The starting design, a nanobody of 118 residues, had no well-defined position on its target, the protein with UniProt accession B3QQE0. All structures and binding effects described here, however plausible, were computed rather than measured.

The target sequence was: MKINLDRTSSGFCIGVQGTIHVAEEKLNQSGELYCLGDVVHNEVEVKRLEALGMETIDIPAFEELRDAEVLIRAHGEPPSTYETARRNNLAITDTTCPVVAKLQKTAKMLHQLGYQVIIYGKKIHPEVIGINGQCNDEGVVIKHPDLSDEAEIAPLDLGRKTALISQTTMDVPGFYELKKNLEKLFAEHGHRNPGTKSGEWMAVRDIDITSEKTGGRAMPELVYKDTICRQVSSRNGKLRDFALANDCIVFAAGRKSSNGQVLYSICKDANPHSYFIEDVDEIQPEWFVGENGKPVESVGICGATSTPMWLLEKVANYIGKTFGDDSGNPDA

The starting nanobody sequence was: EVQLVESGGGVVQPGRSLRLSCAASGFTFDDYAMHWVRQAPGKGLEWIGNIYYSGSTFYNPSLKSLVTISRDDSTNTLYLQMNSLRAEDTAIYYCAKEYLGSWDFDYWGKGTLVTVSS

Folding the sequences together gives this model.
């Protein structure tokens, strides 16, 4: 019986997992750490880290805090947060996700090059607040790709050189719909990149932005960069494929987690031999017996976006130790 | 106070179509992705699909040809159109609000019962 642990489409996203790992390391070293906002949207995990010495604080508490260590979450913070930390003599442990950190740098460089930066995203979202902070809060945030919200588009200067980027968690179809509608809007205003009849904007890469050139030429006036993280948007499909690839599925999550229940339904729909657990004591031996009365050939272990990887590893080790002779070595 | 109120359920004959509504209040509706989820008698939850505030929709592949999700941000209303209903579509249908792109649902409606019966 082979045991397959889903490390790629189960558990916290890679940025949140990195944040939790760093938090644990700091807490093991010092026994105390402040976190600006909830480290993860999971009360059990937050309580676990608080038991190790973490204290969650909000912006007002952060502004009054002095001479302490503060962890910055995966979605990052605007420059003003770091300025406050410097002023208050705070030691910053920055766990901004590399994807988000790269996007912040992209936004900053585009702004410094004189681009009007358009951000496809939600104005209230912490990631967008951080990105727009890199643009001195001058970024134009648009969440309606059809340009139907006049208040969103009112700040646009249609004659200015312009760059479109996105919050990492937005939908791909919406981003390209927005791009098309902006191309039309700017072209109707008489603003096009040279040599484009339809007024298409030019895709740019990080190397283009850092070199201020594309193919040896100055960057064009109208550009875009697709900054959407595909890992998040494809999770449901990957989870379904994992469920189909195994003879039975053990899905670990909290029963009170609506995320867990919905994602379990995706597994169950794909593989009727899917079983929900909160912990190893709920595992039933009959789950691992095939229709022929012999052990199933494979067991997939997965969980919700809120399921800690240590719990999935615990489940894999338990099943391997208890029911499998050829497993004891979960996928690393 | 956040409220989600489903309506449009009832008894319907197999093969017919039905449109469910979810009236939303107490939050900025067009800032959030919205989901439809159902629960058949004696069964667990089943995800039907979602719709982003952009209008983009994603569906459970096993239901994709049978359902359409739409939203009207001017009336704060989410819709589920169901076609060619079958007895196995008998369920309580819930709308749910997504928390900040997390695929975690912080508010649910009380549900509306659809019974497909000949």
């Amino acid at each position: 019986m082979k045991i397959n642990l889903d490390r790629t489409s189960s558990g916290f996203c890679i940025g949140v997992q990195g944040t939790i790992h760093v938090a644990e390391e700091k807490l093991n070293q010092s026994g105390e750490l402040y976190c600006l906002g909830d480290v993860v949207h999971n009360e059990v995990e937050v309580k676990r880290l608080e038991a190790l010495g973490m204290e969650t604080i909000d912006i007002p508490a952060f502004e009054e805090l002095r001479d302490a260590e503060v962890l910055i979450r995966a979605h990052g913070e605007p420059p003003s947060t770091y300025e406050t930390a410097r002023r208050n003599n705070l030691a910053i442990t920055d766990t901004t996700c590399p994807v988000v950190a790269k996007l912040q740098k992209t936004a900053k460089m585009l702004h410094q090059l004189g681009y009007q930066v358009i951000i496809y995203g939600k104005k209230i979202h912490p990631e967008v607040i951080g990105i727009n902070g890199q643009c001195n809060d001058e970024g134009v945030v648009i969440k309606h790709p059809d340009l139907s919200d006049e208040a969103e588009i009112a700040p646009l200067d249609l004659g200015r050189k312009t760059a479109l980027i996105s919050q990492t968690t937005m939908d791909v179809p919406g981003f390209y719909e927005l791009k098309k509608n902006l191309e039309k809007l700017f072209a109707e205003h008489g603003h096009r990149n040279p040599g484009t009849k339809s007024g298409e904007w030019m895709a740019v890469r990080d190397i283009d932005i850092t070199s201020e050139k594309t193919g040896g030429r100055a960057m064009p006036e109208l550009v875009y960069k697709d900054t959407i993280c595909r890992q998040v948007s494809s999770r449901n499909g990957k989870l379904r494929d994992f469920a189909l690839a195994n003879d039975c599925i053990v899905f670990a999550a909290g029963r009170k987690s609506s995320n867990g229940q919905v994602l379990y339904s995706i597994c169950k729909d794909a593989n009727p031999h899917s079983y929900f657990i909160e912990d190893v004591d709920e595992i039933q031996p009959e789950w691992f017996v095939g229709e022929n009365g012999k052990p199933v050939e494979s067991v997939g272990i997965c969980g919700a976006t809120s399921t800690p990887m240590w719990l999935l590893e615990k489940v894999a080790n338990y099943i391997g130790k208890t029911f499998g002779d050829d497993s004891g070595n979960p996928d690393a | 106070e956040v409220q989600l109120v489903e309506s449009g359920g009832g008894v319907v004959q197999p093969g017919r179509s039905l449109r469910l509504s979810c009236a939303a209040s107490g939050f900025t509706f067009d800032d959030y992705a919205m989901h439809w989820v159902r629960q058949a008698p004696g069964k667990g939850l089943e995800w039907i699909g979602n719709i982003y505030y952009s209008g983009s929709t994603f569906y459970n592949p096993s239901l994709k040809s049978l359902v359409t999700i739409s939203r009207d941000d001017s009336t704060n209303t989410l819709y589920l159109q169901m076609n060619s209903l079958r007895a196995e579509d008998t369920a309580i249908y819930y709308c749910a609000k997504e928390y900040l792109g997390s695929w975690d649902f912080d508010y649910w409606g009380k549900g509306t019962l659809v019974t497909v019966s000949s």

Numbering runs sequentially along each chain, without an antibody scheme. All substitutions were in the binder, and each mutant was compared with the best design so far, termed the reference.

The first mutant combined Ala33→Asp/Gly101→Glu/Trp103→Asp in CDR1 and CDR3, where no contacts could yet be assigned. The prediction was for equally poor binding. The added acidic side chains did not settle the nanobody's position, and the starting design remained the reference.

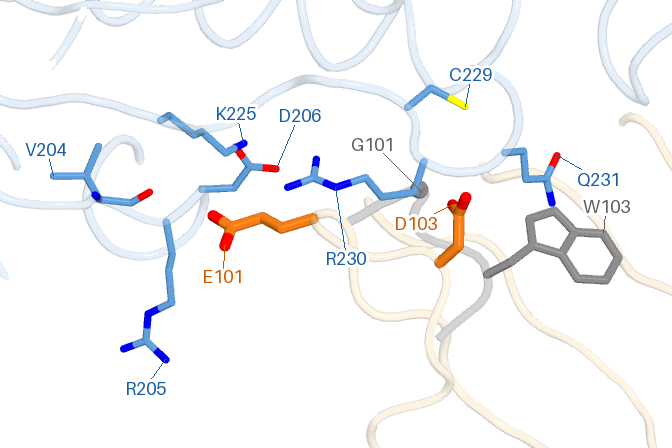
Gly101→Glu/Trp103→Asp near target Arg205, Lys225 and Arg230, with the old binder overlaid on the new pose, old side chains gray, new ones orange and target residues blue. Throughout, dashed lines are the polar contacts of just the one model drawn; the text counts only contacts that most of the models share.

Tyr53→Trp enlarged a CDR2 aromatic residue with no assigned partner. The binding outlook was likely neutral. Placement stayed uncertain, and the substitution was not kept.

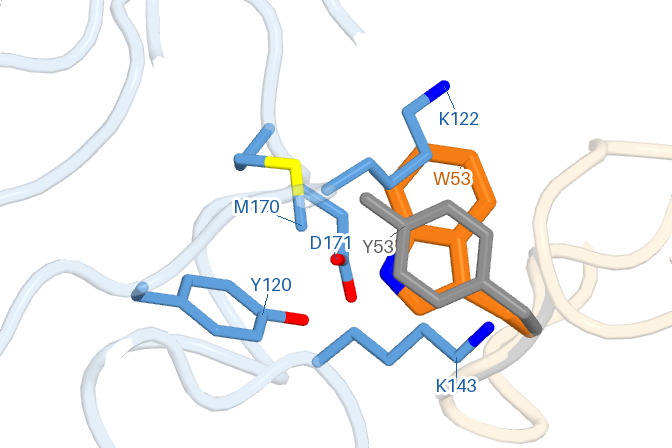
Tyr53→Trp with target Tyr120, Lys122, Lys143 and Met170.

Asp104→Ala removed a CDR3 carboxylate, also without known contacts. Predicted affinity stayed as poor as before. No reliable binding mode emerged, and the reference stood.

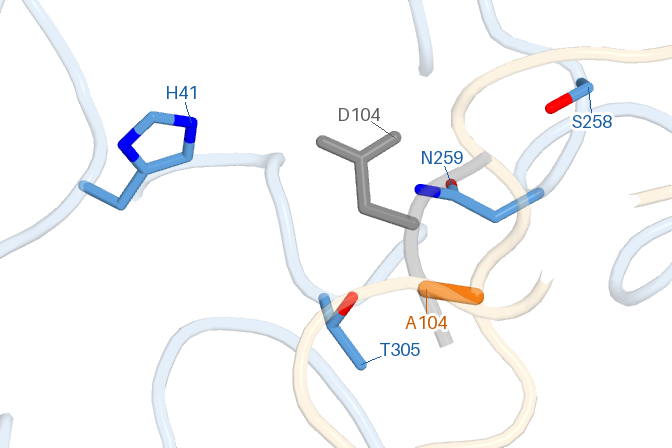
Asp104→Ala with target His41, Ser258, Asn259 and Thr305.

Gly101→Glu was next made alone, at a glycine with no defined partner. Relative to the reference, it was predicted to favor complex formation strongly. Glu101 formed a salt bridge with target Lys122 and lay against target Thr169, to which it hydrogen bonded. Replacing flexible glycine with a charged anchor probably fixed the loop in place, a benefit apparently masked by the other substitutions in the first mutant. This design became the reference.

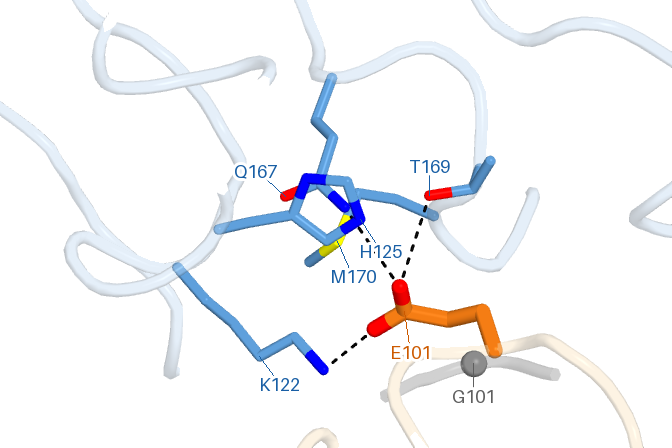
Gly101→Glu with target Lys122, His125 and Thr169.

Glu98→Val/Ser102→Gly/Trp103→Asp/Asp104→Glu remodelled CDR3. Glu98 had lacked a steady partner, Ser102 had grazed target Thr305, and Asp104 had hydrogen bonded to target His41. Trp103 had rested against target Asn236, Leu263 and Ile266, with a backbone hydrogen bond to Asn259. The modelled interaction roughly kept the strength of the reference, which was retained. In a shifted pose, Asp103 made backbone hydrogen bonds with target Ser258 and Glu104 met target Lys256, while Val98 and Gly102 made only glancing contact. These gains, with new framework contacts, may have offset the lost tryptophan packing.

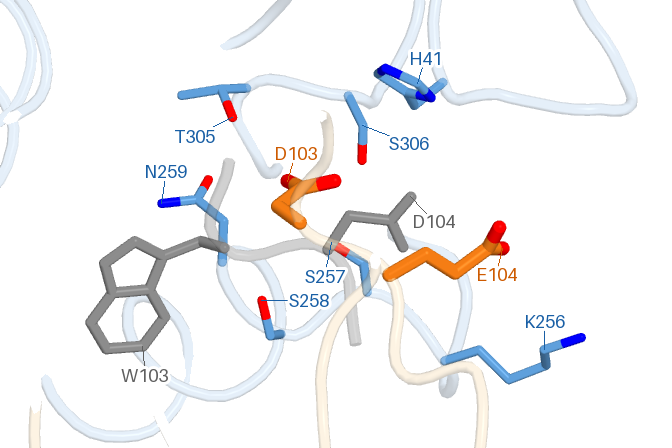
Trp103→Asp/Asp104→Glu with target His41, Lys256, Ser258 and Asn259.

Tyr53→Trp/Glu98→Val/Ser102→Gly/Trp103→Asp repeated three of those substitutions and replaced Tyr53, which had lain against target Lys122 and Met170. With these changes, recognition of the target was expected to deteriorate. The pose shifted, Trp53 added packing and a hydrogen bond at target Lys143, and Asp103 met target His41 and Ser258. The contacts did not readily explain the decline, and the mutant was dropped.

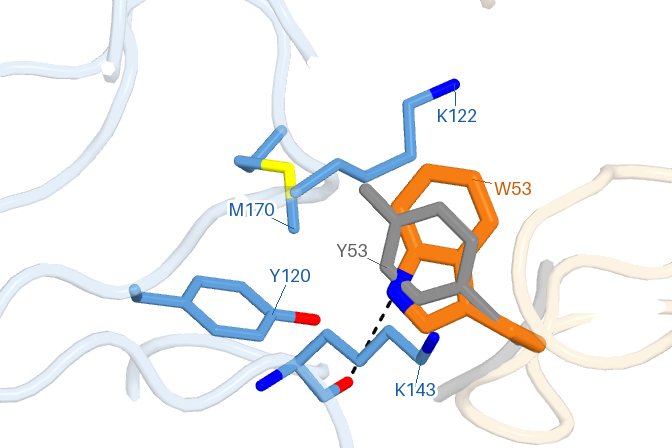
Tyr53→Trp beside target Tyr120, Lys122, Lys143 and Met170.

Trp103→Asp alone removed the ring that had covered target Leu263 and Ile266. The calculation indicated impaired binding, and the reference stood. The nanobody could no longer be placed reliably, suggesting that aspartate could not replace this hydrophobic contact without accompanying changes in the loop.

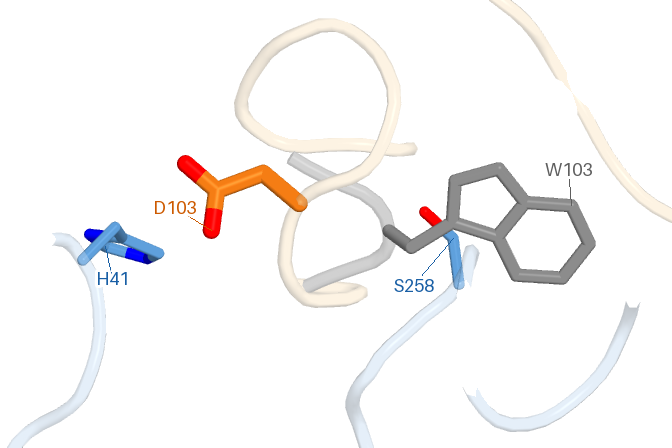
Trp103→Asp near target His41 and Ser258, with the old binder overlaid on the new pose.

Tyr53→Trp/Asp104→Ser altered the tyrosine beside target Lys122 and Met170 and the aspartate bonded to target His41. The predicted binding outlook was strongly positive. Trp53 kept the tyrosine's partners, reached target Lys143 and hydrogen bonded to target Tyr120, whereas Ser104 only brushed the surface. The larger ring plausibly covered the lysine and methionine side chains more fully, and serine may have eased the cost of burying a charge. Neither had been tested alone in the Glu101 background, so credit could not be divided. Both were carried forward.

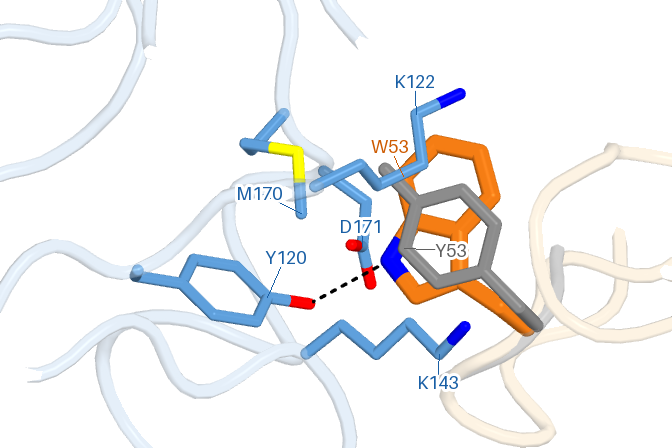
Tyr53→Trp with target Tyr120, Lys122, Lys143, Met170 and Asp171.

Asp31→Tyr/Ser54→Lys/Ser104→His/Phe105→Leu involved all three loops. Asp31 had formed a salt bridge with target Lys143, Ser54 had hydrogen bonded to target Asp171, and Phe105, next to the lightly engaged Ser104, had contacted target Asn259 and Val262. The computed interaction was about as strong as that of the reference, which was kept. The pose, however, was different, placing Tyr31 on target Ile207, Lys54 on target Thr210 and His104 on target Ser234, with Leu105 disengaged. The tie therefore said little about the individual original contacts.

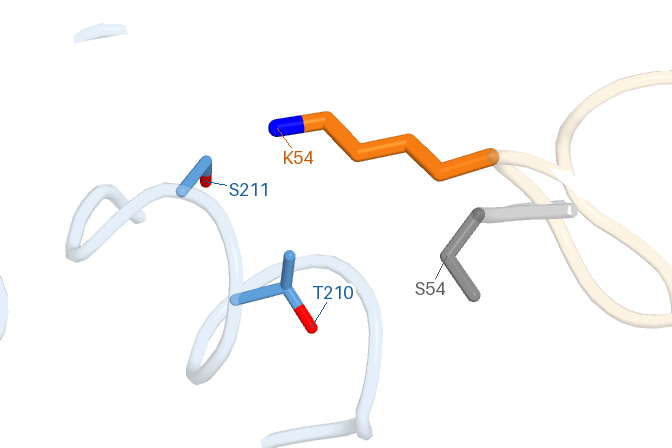
Ser54→Lys near target Thr210 and Ser211, with the old binder overlaid on the new pose.

Tyr52→Lys/Trp53→Asp/Phe58→Leu/Trp103→Thr replaced four aromatic residues, whose target partners had included Asp171, Met170, Pro173 and Leu263, respectively. Predicted affinity fell sharply, and the mutant was discarded. In a shifted pose, Asp53 formed a salt bridge with target Lys122 and Thr103 hydrogen bonded to target His41, but Lys52 and Leu58 scarcely reached the surface. The polar contacts apparently could not repay the combined loss of aromatic packing.

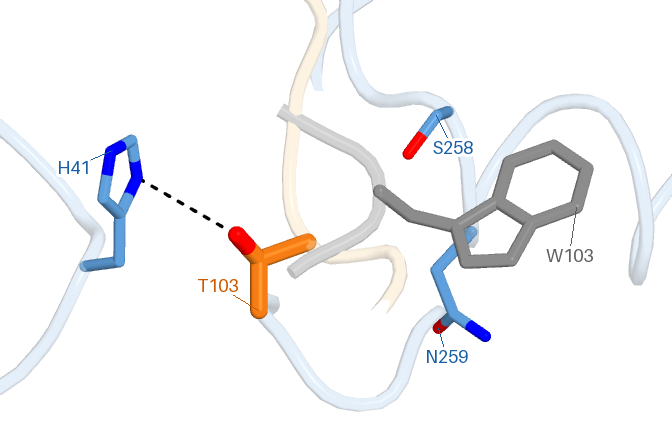
Trp103→Thr near target His41, Ser258 and Asn259, with the old binder overlaid on the new pose.

In Lys97→Arg/Glu98→Val/Tyr99→His/Ser102→Gly/Trp103→Asp, the first two positions had lacked stable contacts, while the others had met target His41, Thr305 (marginally) and the patch around Leu263, respectively. Relative to the reference, the mutant was predicted to favor complex formation, and it became the new reference. Asp103 hydrogen bonded to target Ser257 and Thr305 and made backbone hydrogen bonds with Ser258. Val98 leaned on target Ser258 and His99 on target His41, while Arg97 stayed free. The pose shifted, bringing framework Trp47, Asn60 and Pro61 against target Gln261, Ser265 and Asp269. Glycine's flexibility and the removal of the Glu98 charge may have helped aspartate reach the target hydroxyls, although the same trio had brought no gain in earlier backgrounds.

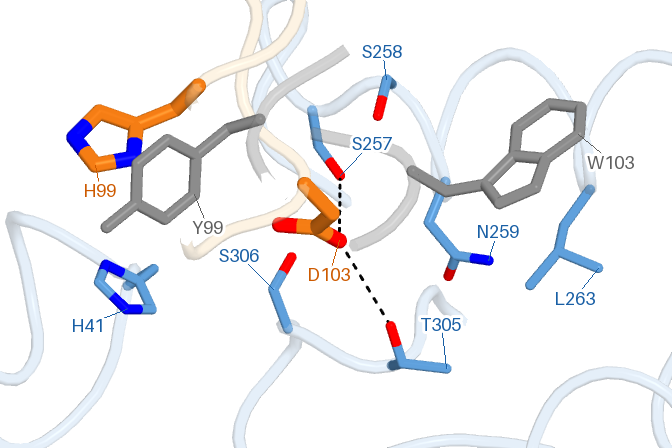
Tyr99→His/Trp103→Asp with target His41, Ser257, Ser258 and Thr305.

His99→Tyr reverted the residue lying against target His41. Recognition was expected to deteriorate with this substitution, so histidine was kept. Tyr99 turned to target Lys122 and Ile124, while Leu100 lost target Ile124 and Glu101 lost the salt bridge it now made with target Arg73. The larger ring probably displaced its neighbors in this arrangement of the loop.

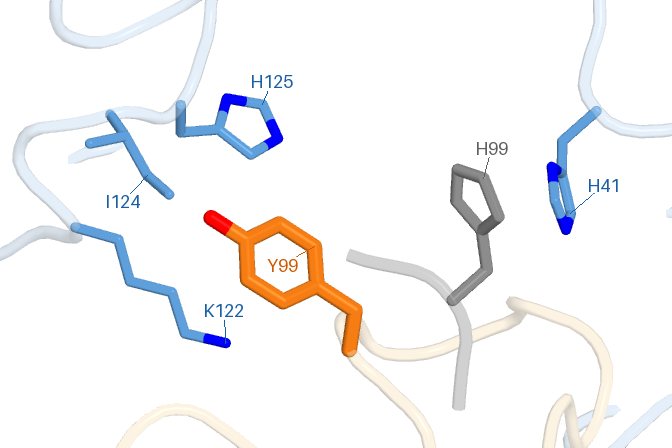
His99→Tyr with target His41, Lys122, Ile124 and His125.

Trp53→Lys replaced the ring resting on target Lys122, Lys143 and Met170. The prediction was for severely impaired binding, and tryptophan was retained. No dependable pose remained, presumably because broad packing had been exchanged for a positive charge beside the target lysines.

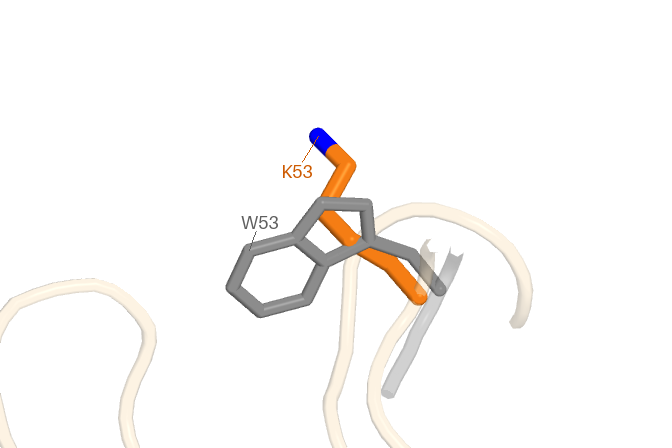
Trp53→Lys, with the old binder overlaid on the new pose and no target residue near enough to draw.

Thr28→Arg/Leu100→Ile/Ser104→Glu changed an unengaged threonine, a leucine against target Lys122 and Ile124, and a serine skimming target Lys256 to Ser258. The computed outlook was roughly neutral, and the reference stood. Ile100 preserved the leucine's packing and added a backbone hydrogen bond to target His125, and Glu104 met target Lys256. However, Arg28 approached the like charge of target Lys143 and Asp103 lost its bond to target Ser257, so gains and losses may have cancelled.

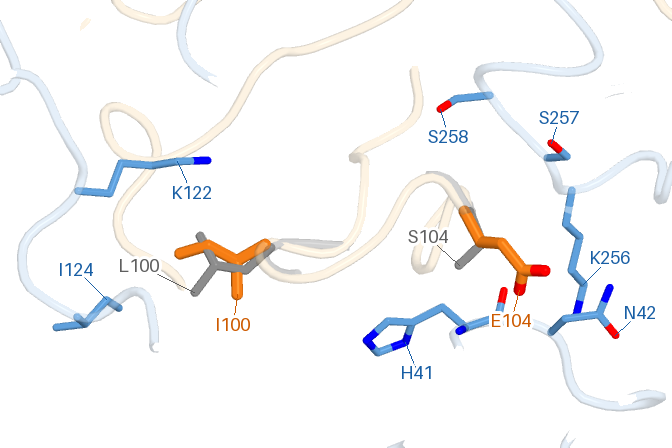
Leu100→Ile/Ser104→Glu with target Lys122, Ile124 and Lys256.

The best design overall carried Tyr53→Trp/Lys97→Arg/Glu98→Val/Tyr99→His/Gly101→Glu/Ser102→Gly/Trp103→Asp/Asp104→Ser. It had a confidently modelled interface and was predicted to bind far better than the starting nanobody.

Its sequence was: EVQLVESGGGVVQPGRSLRLSCAASGFTFDDYAMHWVRQAPGKGLEWIGNIYWSGSTFYNPSLKSLVTISRDDSTNTLYLQMNSLRAEDTAIYYCARVHLEGDSFDYWGKGTLVTVSS

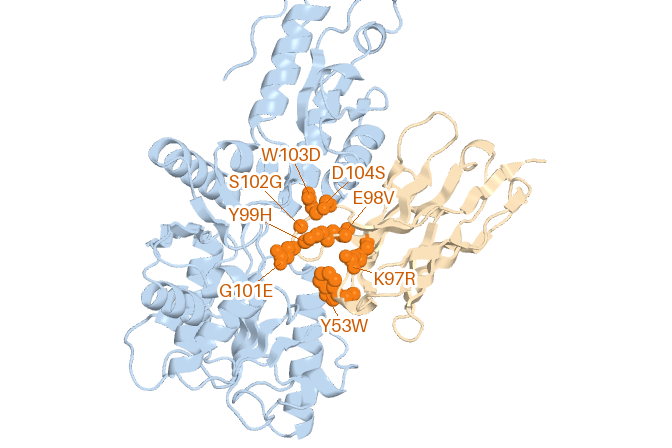
The final complex, with the target pale blue, the binder pale orange and side chains differing from the start as orange spheres.

Taken together, the predictions favored a binder with a large aromatic residue at position 53, against target Lys122, Lys143 and Met170, and glutamate at 101, within reach of target Arg73 or Lys122. In the final pose they preferred histidine to tyrosine at 99, beside target His41, and accommodated an aliphatic residue at 100, on target Ile124. Position 103 was served either by tryptophan on target Leu263 and Ile266 or, only in a remodelled CDR3, by aspartate bonded to target Ser257, Ser258 and Thr305. Around this core, binder Asp30 and Asp31 paired with target Lys143, CDR2 serines bonded to target Asp171, and the framework lay along the target helix from Gln261 to Asp269. The predictions argued against lysine at 53, aspartate introduced alone at 103, and wholesale removal of the interface aromatics.